# Side-chain substitutions at the interface of a minibinder with CyaY

## The starting design and its binding site

The starting design was an 81-residue helical minibinder that laid its second and third helices across the β-sheet of the iron-sulfur cluster assembly protein CyaY from Alteromonadales. All structures and outcomes described here were computed, and none was measured.

Target sequence: MQDHEYHEIAEATIWAIEAAFENTGIDIDSECDGDMLEITFPNRTVMVINKQPPLQQIWVATKFNGHHFEYRDGQWIDNRTGAELWQLLTESGSKQAEQDLTLDAQS

Starting binder sequence: MSPERRKELEKEIEKVKAETRKKLEELRPLLSEEEYNALAEFVERVFRAVEKYNRDLEGTLNIFKALKELLDMVYEKMASQ

Structure prediction before any mutation:
């Protein structure tokens, strides 16, 4: 993938994640600049989402683990587990928010 | 959490931070100045944000270990090129 294409797609994805968390209506604080997204959950735990240009990846650090997403066929896929980004965000986000969330790119 | 467990976690957190900064310095000759500066700023920003907002020391340690692992992966990729 061309470097500028990576940055465009990754930045758009990170802004979409911020918007999805805001649209839940849950008291989740976020700080986002397109390169990095920091989320603070009501239980005072943090999740970090960041571009990793040297790897052409999106890195997600949850309370539980780090995840390395590679862009494959229009989707971000965890290179270790095969999980899709929005599925991981929904699962880990629900655990950290301590309530069921549904997060997707069209939230 | 016991005072002893808290002190142990704080020591492990400081150890992982030091190891992460060491790995970052090892990356300097493998990256452009711009790439290195961006990565270094990212590392320090994660330390500040997580320590400021995250009240779960075990979670803090997990995030910082994941960050160190990320730098190891960047190093392996850049060193193999």
């Amino acid at each position: 993938m061309q470097d500028h294409e990576y940055h465009e797609i990754a930045e758009a994805t990170i802004w979409a994640i911020e918007a999805a968390f805001e649209n839940t209506g849950i008291d989740i604080d976020s700080e986002c600049d397109g390169d990095m997204l920091e989320i603070t959950f009501p239980n005072r735990t943090v999740m970090v989402i960041n571009k990793q240009p040297p790897l052409q990846q999106i890195w997600v650090a949850t309370k539980f683990n780090g995840h390395h997403f590679e862009y494959r066929d229009g989707q971000w896929i965890d290179n270790r587990t095969g999980a899709e980004l929005w599925q991981l965000l929904t699962e880990s986000g629900s655990k950290q928010a301590e309530q069921d969330l549904t997060l997707d790119a069209q939230s | 959490m016991s005072p002893e467990r808290r002190k142990e976690l704080e020591k492990e957190i400081e150890k992982v931070k030091a190891e992460t900064r060491k790995k970052l310095e090892e990356l300097r000759p493998l990256l452009s100045e711009e790439e290195y500066n961006a990565l270094a700023e990212f590392v320090e920003r994660v330390f500040r944000a997580v320590e400021k907002y995250n009240r779960d020391l075990e979670g803090t340690l997990n995030i910082f270990k994941a960050l160190k692992e990320l730098l190891d992966m960047v190093y392996e990729k850049m060193a193999s090129q």

On binder helix 2, Phe42 rested against target Met36, Asn50 and Trp59, while Arg45 formed salt bridges with target Asp33 and Glu38. The following loop met target Arg44, Val46 and Lys63. On helix 3, Ile63, Leu67 and Leu70 covered the area around target Trp59 and Ala61, and Glu69 paired with target Arg80. Binder Met73, Val74 and Lys77 gathered around target Pro54 and Leu55. This design was the first lead, and all substitutions refer to the binder.

## The target sheet around Glu38 and Trp59

In this binder, A49H+N62Y was predicted to leave binding about the same. Binder His49 kept the contact with target Glu38 and added target Val46. Binder Tyr62 exchanged a hydrogen bond to the backbone of target Lys63 for bonds to Phe64 and Asn65, but the salt bridge from binder Asp56 to target Lys63 disappeared. Gains and losses may have cancelled, and the candidate was set aside.

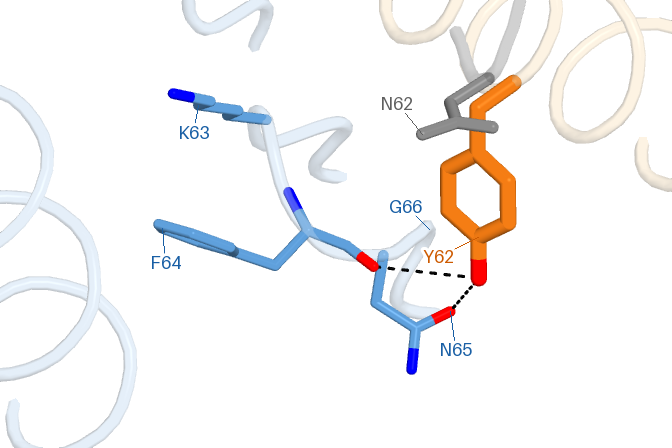
N62Y beside target Lys63, Phe64, Asn65 and Gly66, with the old side chain gray, the new one orange and target residues blue. Dashes in these pictures mark polar contacts in a single prediction; some don't hold up in repeat predictions, and the text doesn't count them.

With F42I+R45A, the binder's predicted affinity fell sharply. Of the three target partners of Phe42, isoleucine kept only Asn50, and Ala45 touched target Met36 but could not pair with Asp33 or Glu38. Losing either the aromatic packing or the charge pairing could have been costly, and this candidate did not separate the two.

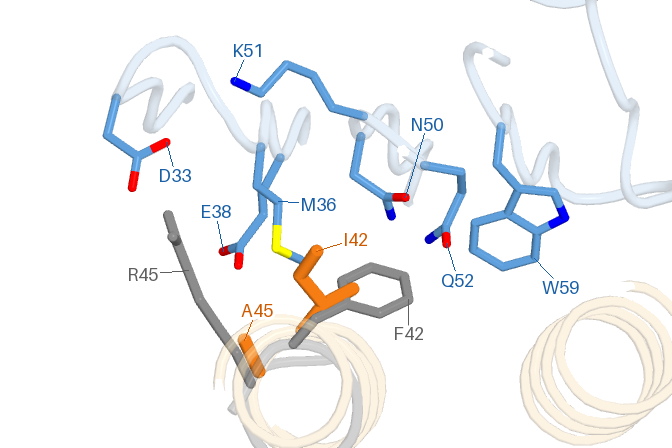
F42I+R45A with target residues including Asp33, Met36, Glu38, Asn50 and Trp59.

The computed effect of L67F on binding, judged against the current lead, was a large reduction. Phenylalanine lay against target Trp59 as leucine had, while binder Arg45 lost its salt bridge to target Glu38. The ring may have disturbed the seating of the helices, although the contacts alone did not explain so large a drop.

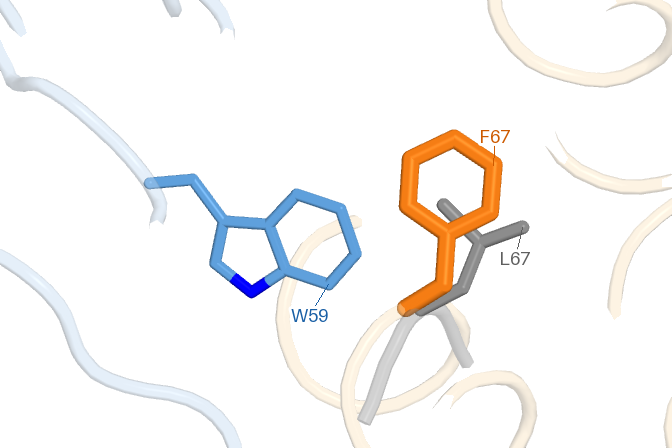
L67F beside target Trp59.

When the binder took on L67Y, its modelled engagement with the target was severely impaired. Tyrosine reached beyond target Trp59 to Val48, Asn50 and Ala61 and hydrogen-bonded to Asn50, but the binder shifted. Binder Phe42 left target Trp59, Arg45 lost target Glu38, and Arg55 lost its backbone hydrogen bond with target Arg44. The larger side chain apparently gained its contacts at the expense of the surrounding fit.

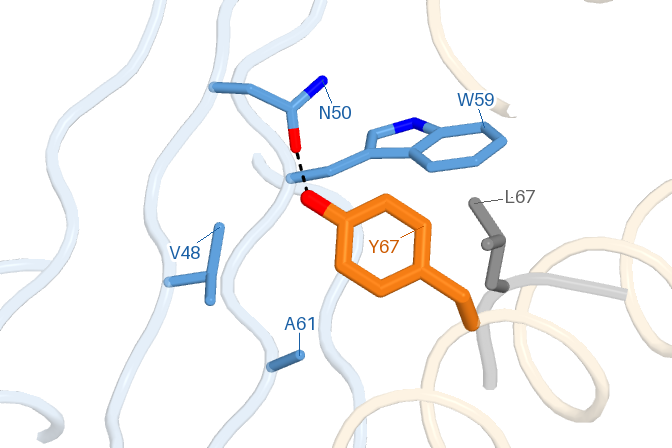
L67Y with target Val48, Asn50, Trp59 and Ala61.

A49I merited attention because it improved predicted binding. Like alanine, isoleucine sat against target Glu38. Elsewhere, binder Asn54 gained a hydrogen bond to the backbone of target Val46, and binder Lys77 settled against target Pro54. The larger branched side chain plausibly filled the space between helix and sheet better. This candidate became the current lead.

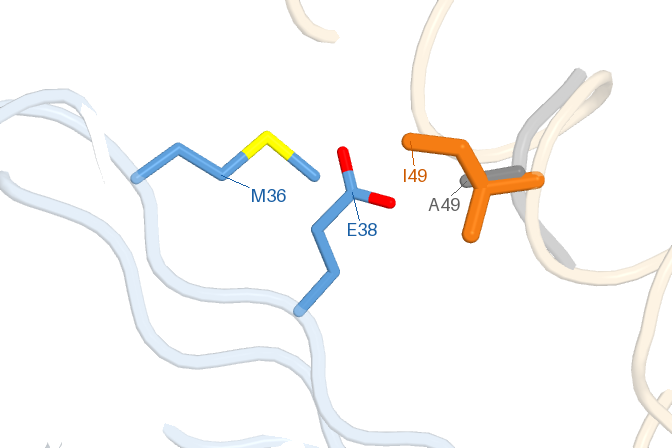
A49I beside target Met36 and Glu38.

## The surface from Trp59 to Pro54 and Leu55

The F42L+T60I variant was expected to bind about as tightly as the current lead. Leu42 retained target Met36, Asn50 and Trp59, suggesting that an aromatic ring was not essential there, and neither residue at binder position 60 made lasting contact. Binder Tyr53 gained packing against target Arg44 and Val46, while the binder loop lost its hydrogen bonds to them. The pair was not carried forward.

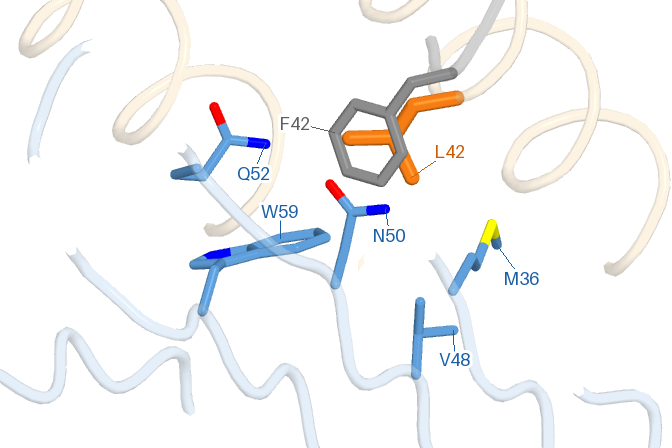
F42L with target Met36, Val48, Asn50, Gln52 and Trp59.

In this binder, Y53F+L70F greatly reduced predicted binding. Binder residue 53 only grazed the target with or without its hydroxyl. Leu70 had fitted against target Gln52, Trp59 and His68, whereas phenylalanine touched Gln52 and Leu55. Withdrawal from the two target rings seemed the likelier cause, although neither substitution was examined alone.

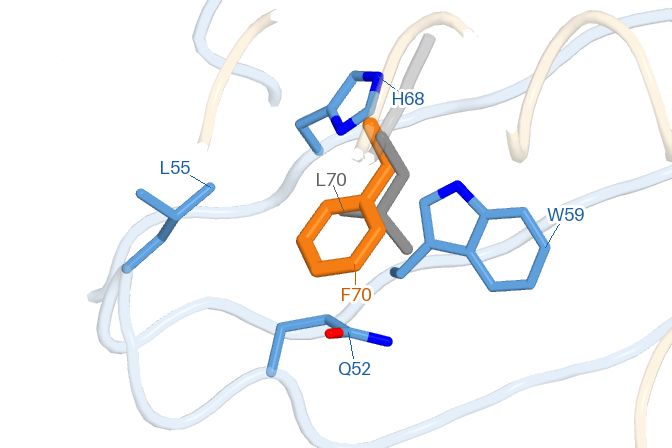
L70F with target Gln52, Leu55, Trp59 and His68.

With V74I, the binder's computed affinity held roughly steady. Valine had touched target Pro54 and Leu55, and isoleucine touched only Leu55. An extra carbon seemed to offer nothing at this edge of the site, and the current lead kept valine.

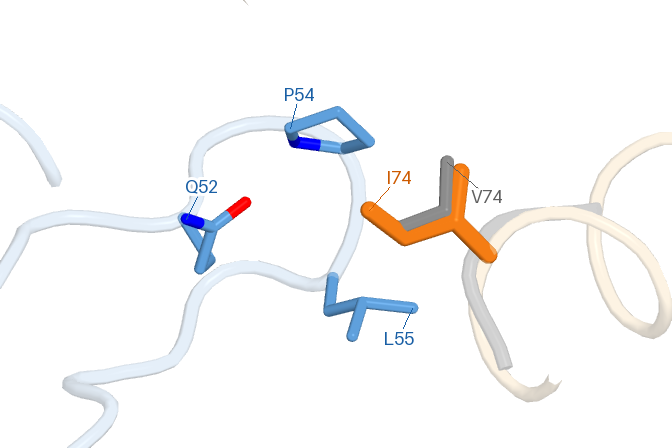
V74I with target Gln52, Pro54 and Leu55.

## The strands bearing Val48 and His68, and their margins

The predicted effect of V50M+A66S on binding, judged against the current lead, was an improvement. Both original residues had scarcely reached the target. The longer Met50 lay across target Val46 and Val48, while Ser66 hydrogen-bonded to target Trp59, His68 and the backbone of Gly66. A flexible nonpolar chain plausibly suited the two valines, and a small hydroxyl could satisfy polar groups where space was limited.

Nearby, binder Ile49 moved from target Glu38 to Val48, binder Val46 met target Trp59, and binder Asn54 let go of target Val46. The gain could not be assigned to either substitution alone. Both joined A49I in the current lead.

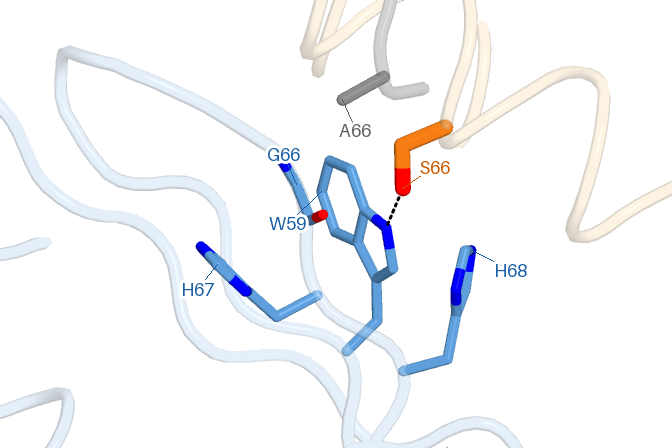
A66S with target Trp59, Gly66, His67 and His68.

When the binder took on N54Q+M73I, its predicted engagement was strongly impaired. In the current lead, Asn54 touched target Lys63 and hydrogen-bonded to its backbone, but the longer glutamine found no stable partner. Binder Ile73 kept target Leu55 but lost His68, which methionine had also reached. Side-chain length and shape may have mattered at either position, despite the similar chemistry.

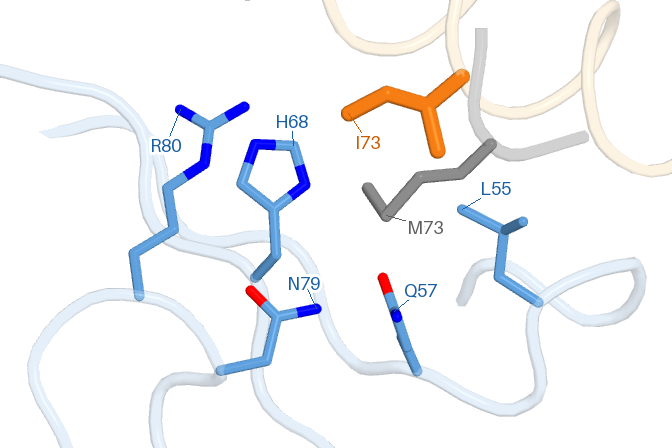
M73I with target Leu55, Gln57, His68, Asn79 and Arg80.

K77R merited attention because it hardly moved predicted binding. Arginine hydrogen-bonded to the backbone of target Pro54 just as lysine had, so either long basic side chain appeared adequate. Lysine was retained.

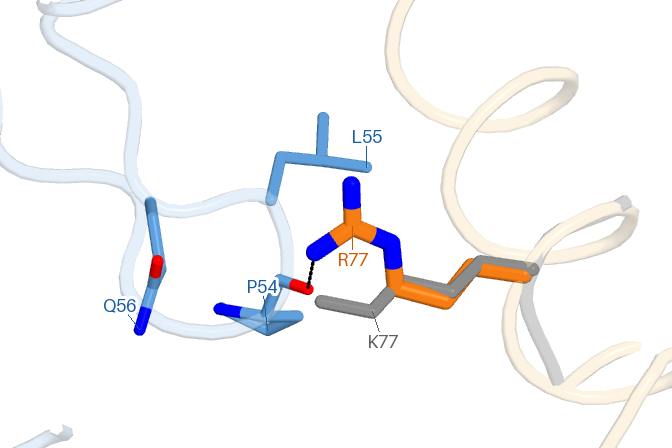
K77R with target Pro54, Leu55 and Gln56.

The M50V+N62M variant was expected to bind more weakly than the current lead. Restoring valine removed the contacts from binder position 50 to target Val46 and Val48. Binder Met62 stayed against target Asn65 but lacked asparagine's hydrogen bond to the backbone of target Phe64, and binder Arg45 lost its salt bridge to target Asp33. The result was consistent with a useful role for Met50, though it did not isolate one.

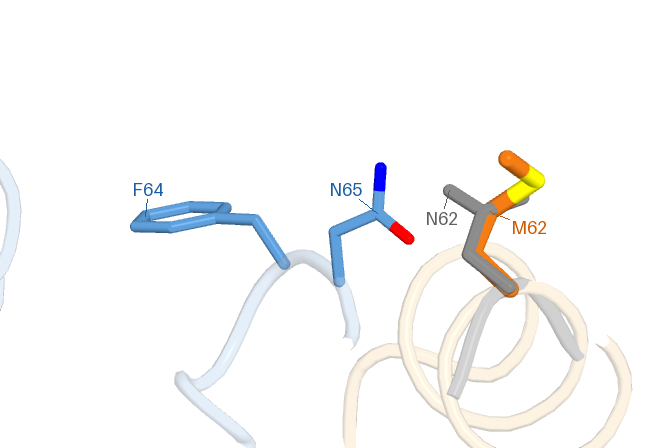
N62M beside target Phe64 and Asn65.

## The central face of helix 3 and outlying helix 1

In this binder, L67R+V74R reduced predicted binding drastically. Binder Leu67 had covered target Trp59, and Val74 had covered target Pro54 and Leu55. The candidate could not be placed reliably on the target, so its contacts were unknown. Two long, charged side chains were probably a poor match for these largely nonpolar patches.

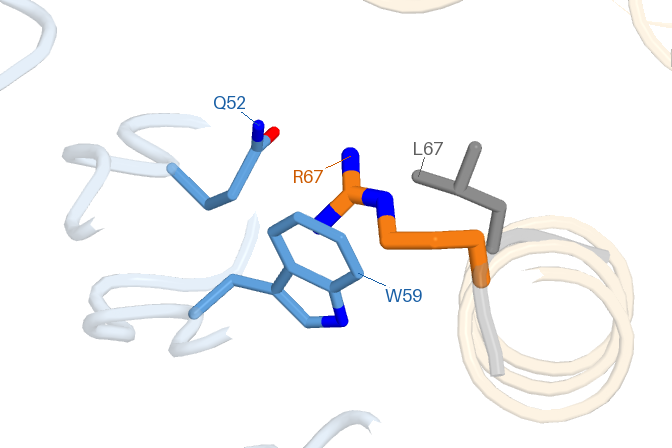
L67R superimposed on the earlier design's pose, with target Gln52 and Trp59.

With R28K, the binder's predicted affinity stayed about level. Neither side chain at this helix 1 position made persistent contact with the target, and the positive charge was conserved. The substitution was not kept.

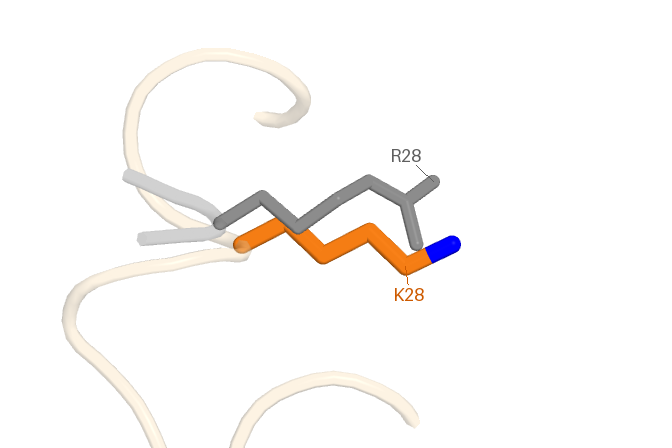
R28K, with no target residue near enough to be drawn.

The computed effect of L67Y on binding, now judged against a lead carrying Ile49, Met50 and Ser66, was a reduction. Tyrosine stayed on target Trp59 and hydrogen-bonded to Gln52, but binder Phe42 lost target Gln52 and binder Arg45 lost target Asp33. The penalty was milder than in the starting design. As with both earlier aromatic replacements, helix 2 lost contacts, suggesting that a ring here crowded the interface.

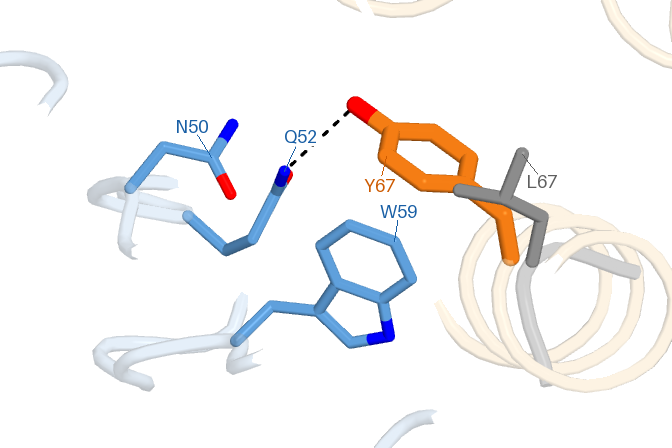
L67Y with target Asn50, Gln52 and Trp59.

When the binder took on I63V, its modelled engagement was largely preserved. Valine touched the same target residues as isoleucine: Trp59, Ala61 and Asn65. Binder Met50 lost target Val46 and Val48, while binder Ile49 gained target Glu38 and Val46, perhaps in compensation. The current lead was unchanged.

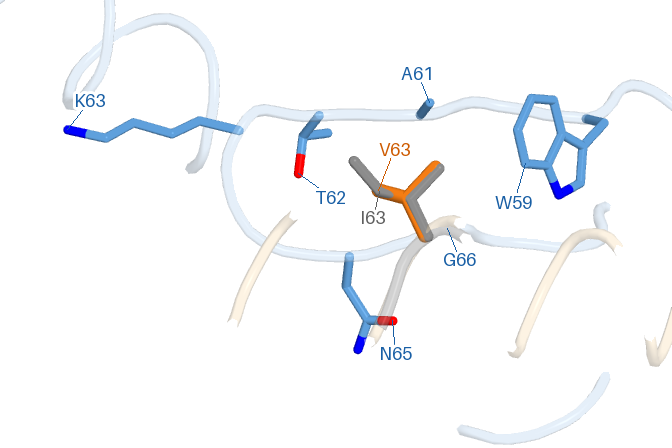
I63V with target residues including Trp59, Ala61 and Asn65.

S66Y+M73L merited attention because it severely impaired predicted binding. Binder Tyr66 lay along target Phe64, Asn65 and Gly66 and bonded to the Phe64 backbone, giving up serine's hydrogen bonds to Trp59, Gly66 and His68. Binder Leu73 only brushed target Leu55 and His68, and the salt bridge from binder Glu69 to target Arg80 was lost. Excess bulk at position 66, shorter reach at position 73, or both could have been responsible.

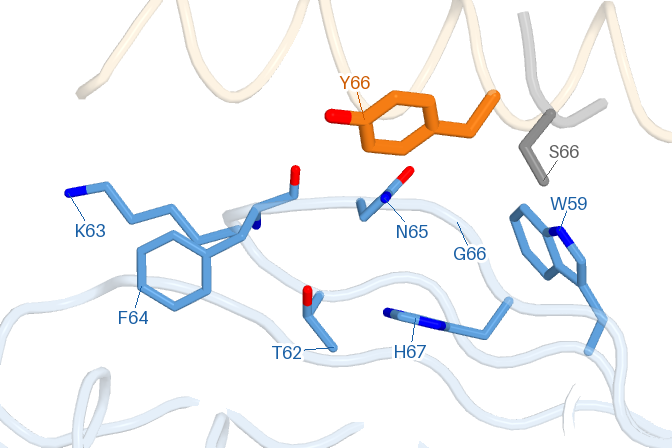
S66Y with target residues including Trp59, Phe64, Asn65 and Gly66.

## The whole interface

The best design overall carried A49I+V50M+A66S. It was predicted to bind far better than the starting design, and its interface was modelled with confidence.

Final binder sequence: MSPERRKELEKEIEKVKAETRKKLEELRPLLSEEEYNALAEFVERVFRIMEKYNRDLEGTLNIFKSLKELLDMVYEKMASQ

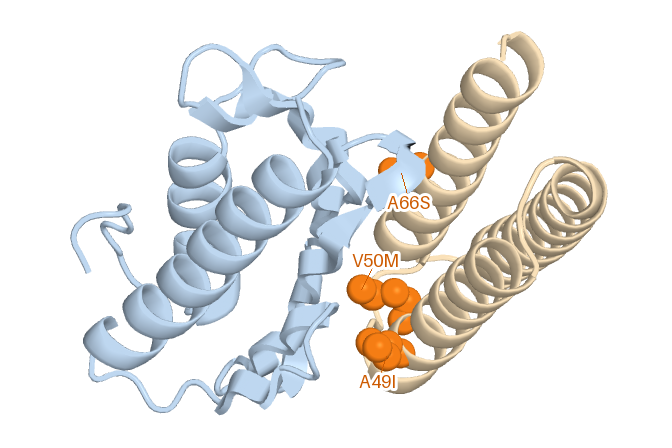
The final complex, with the target pale blue, the binder pale orange and the side chains changed by A49I+V50M+A66S as orange spheres.

The predictions favored a closely fitted nonpolar surface around target Trp59, supplied by binder Phe42, Val46, Ile63, Leu67 and Leu70. They also favored isoleucine at binder position 49 and, as a pair, a long nonpolar residue at 50 over target Val46 and Val48 with a small hydrogen-bonding residue at 66 beside target Trp59, Gly66 and His68. Around this core, the preferred binder kept Arg45 and Glu69 opposite target Asp33 and Arg80, Asn54 and Asn62 bonded to the target backbone, and Met73 spanning target Leu55 and His68. Leucine at binder position 42, valine at 63, isoleucine at 74 and arginine at 77 appeared tolerable but brought no gain.

The predictions most clearly disfavored aromatic rings at binder position 67, even when they added contacts. Paired substitutions also argued, less directly, against rings at 66 and 70, arginines at 67 and 74, branched replacements for Met73, a longer amide at 54, and trimming Phe42 and Arg45 together. In these models, added bulk helped where it appeared to fill a gap without unseating the residues around target Trp59.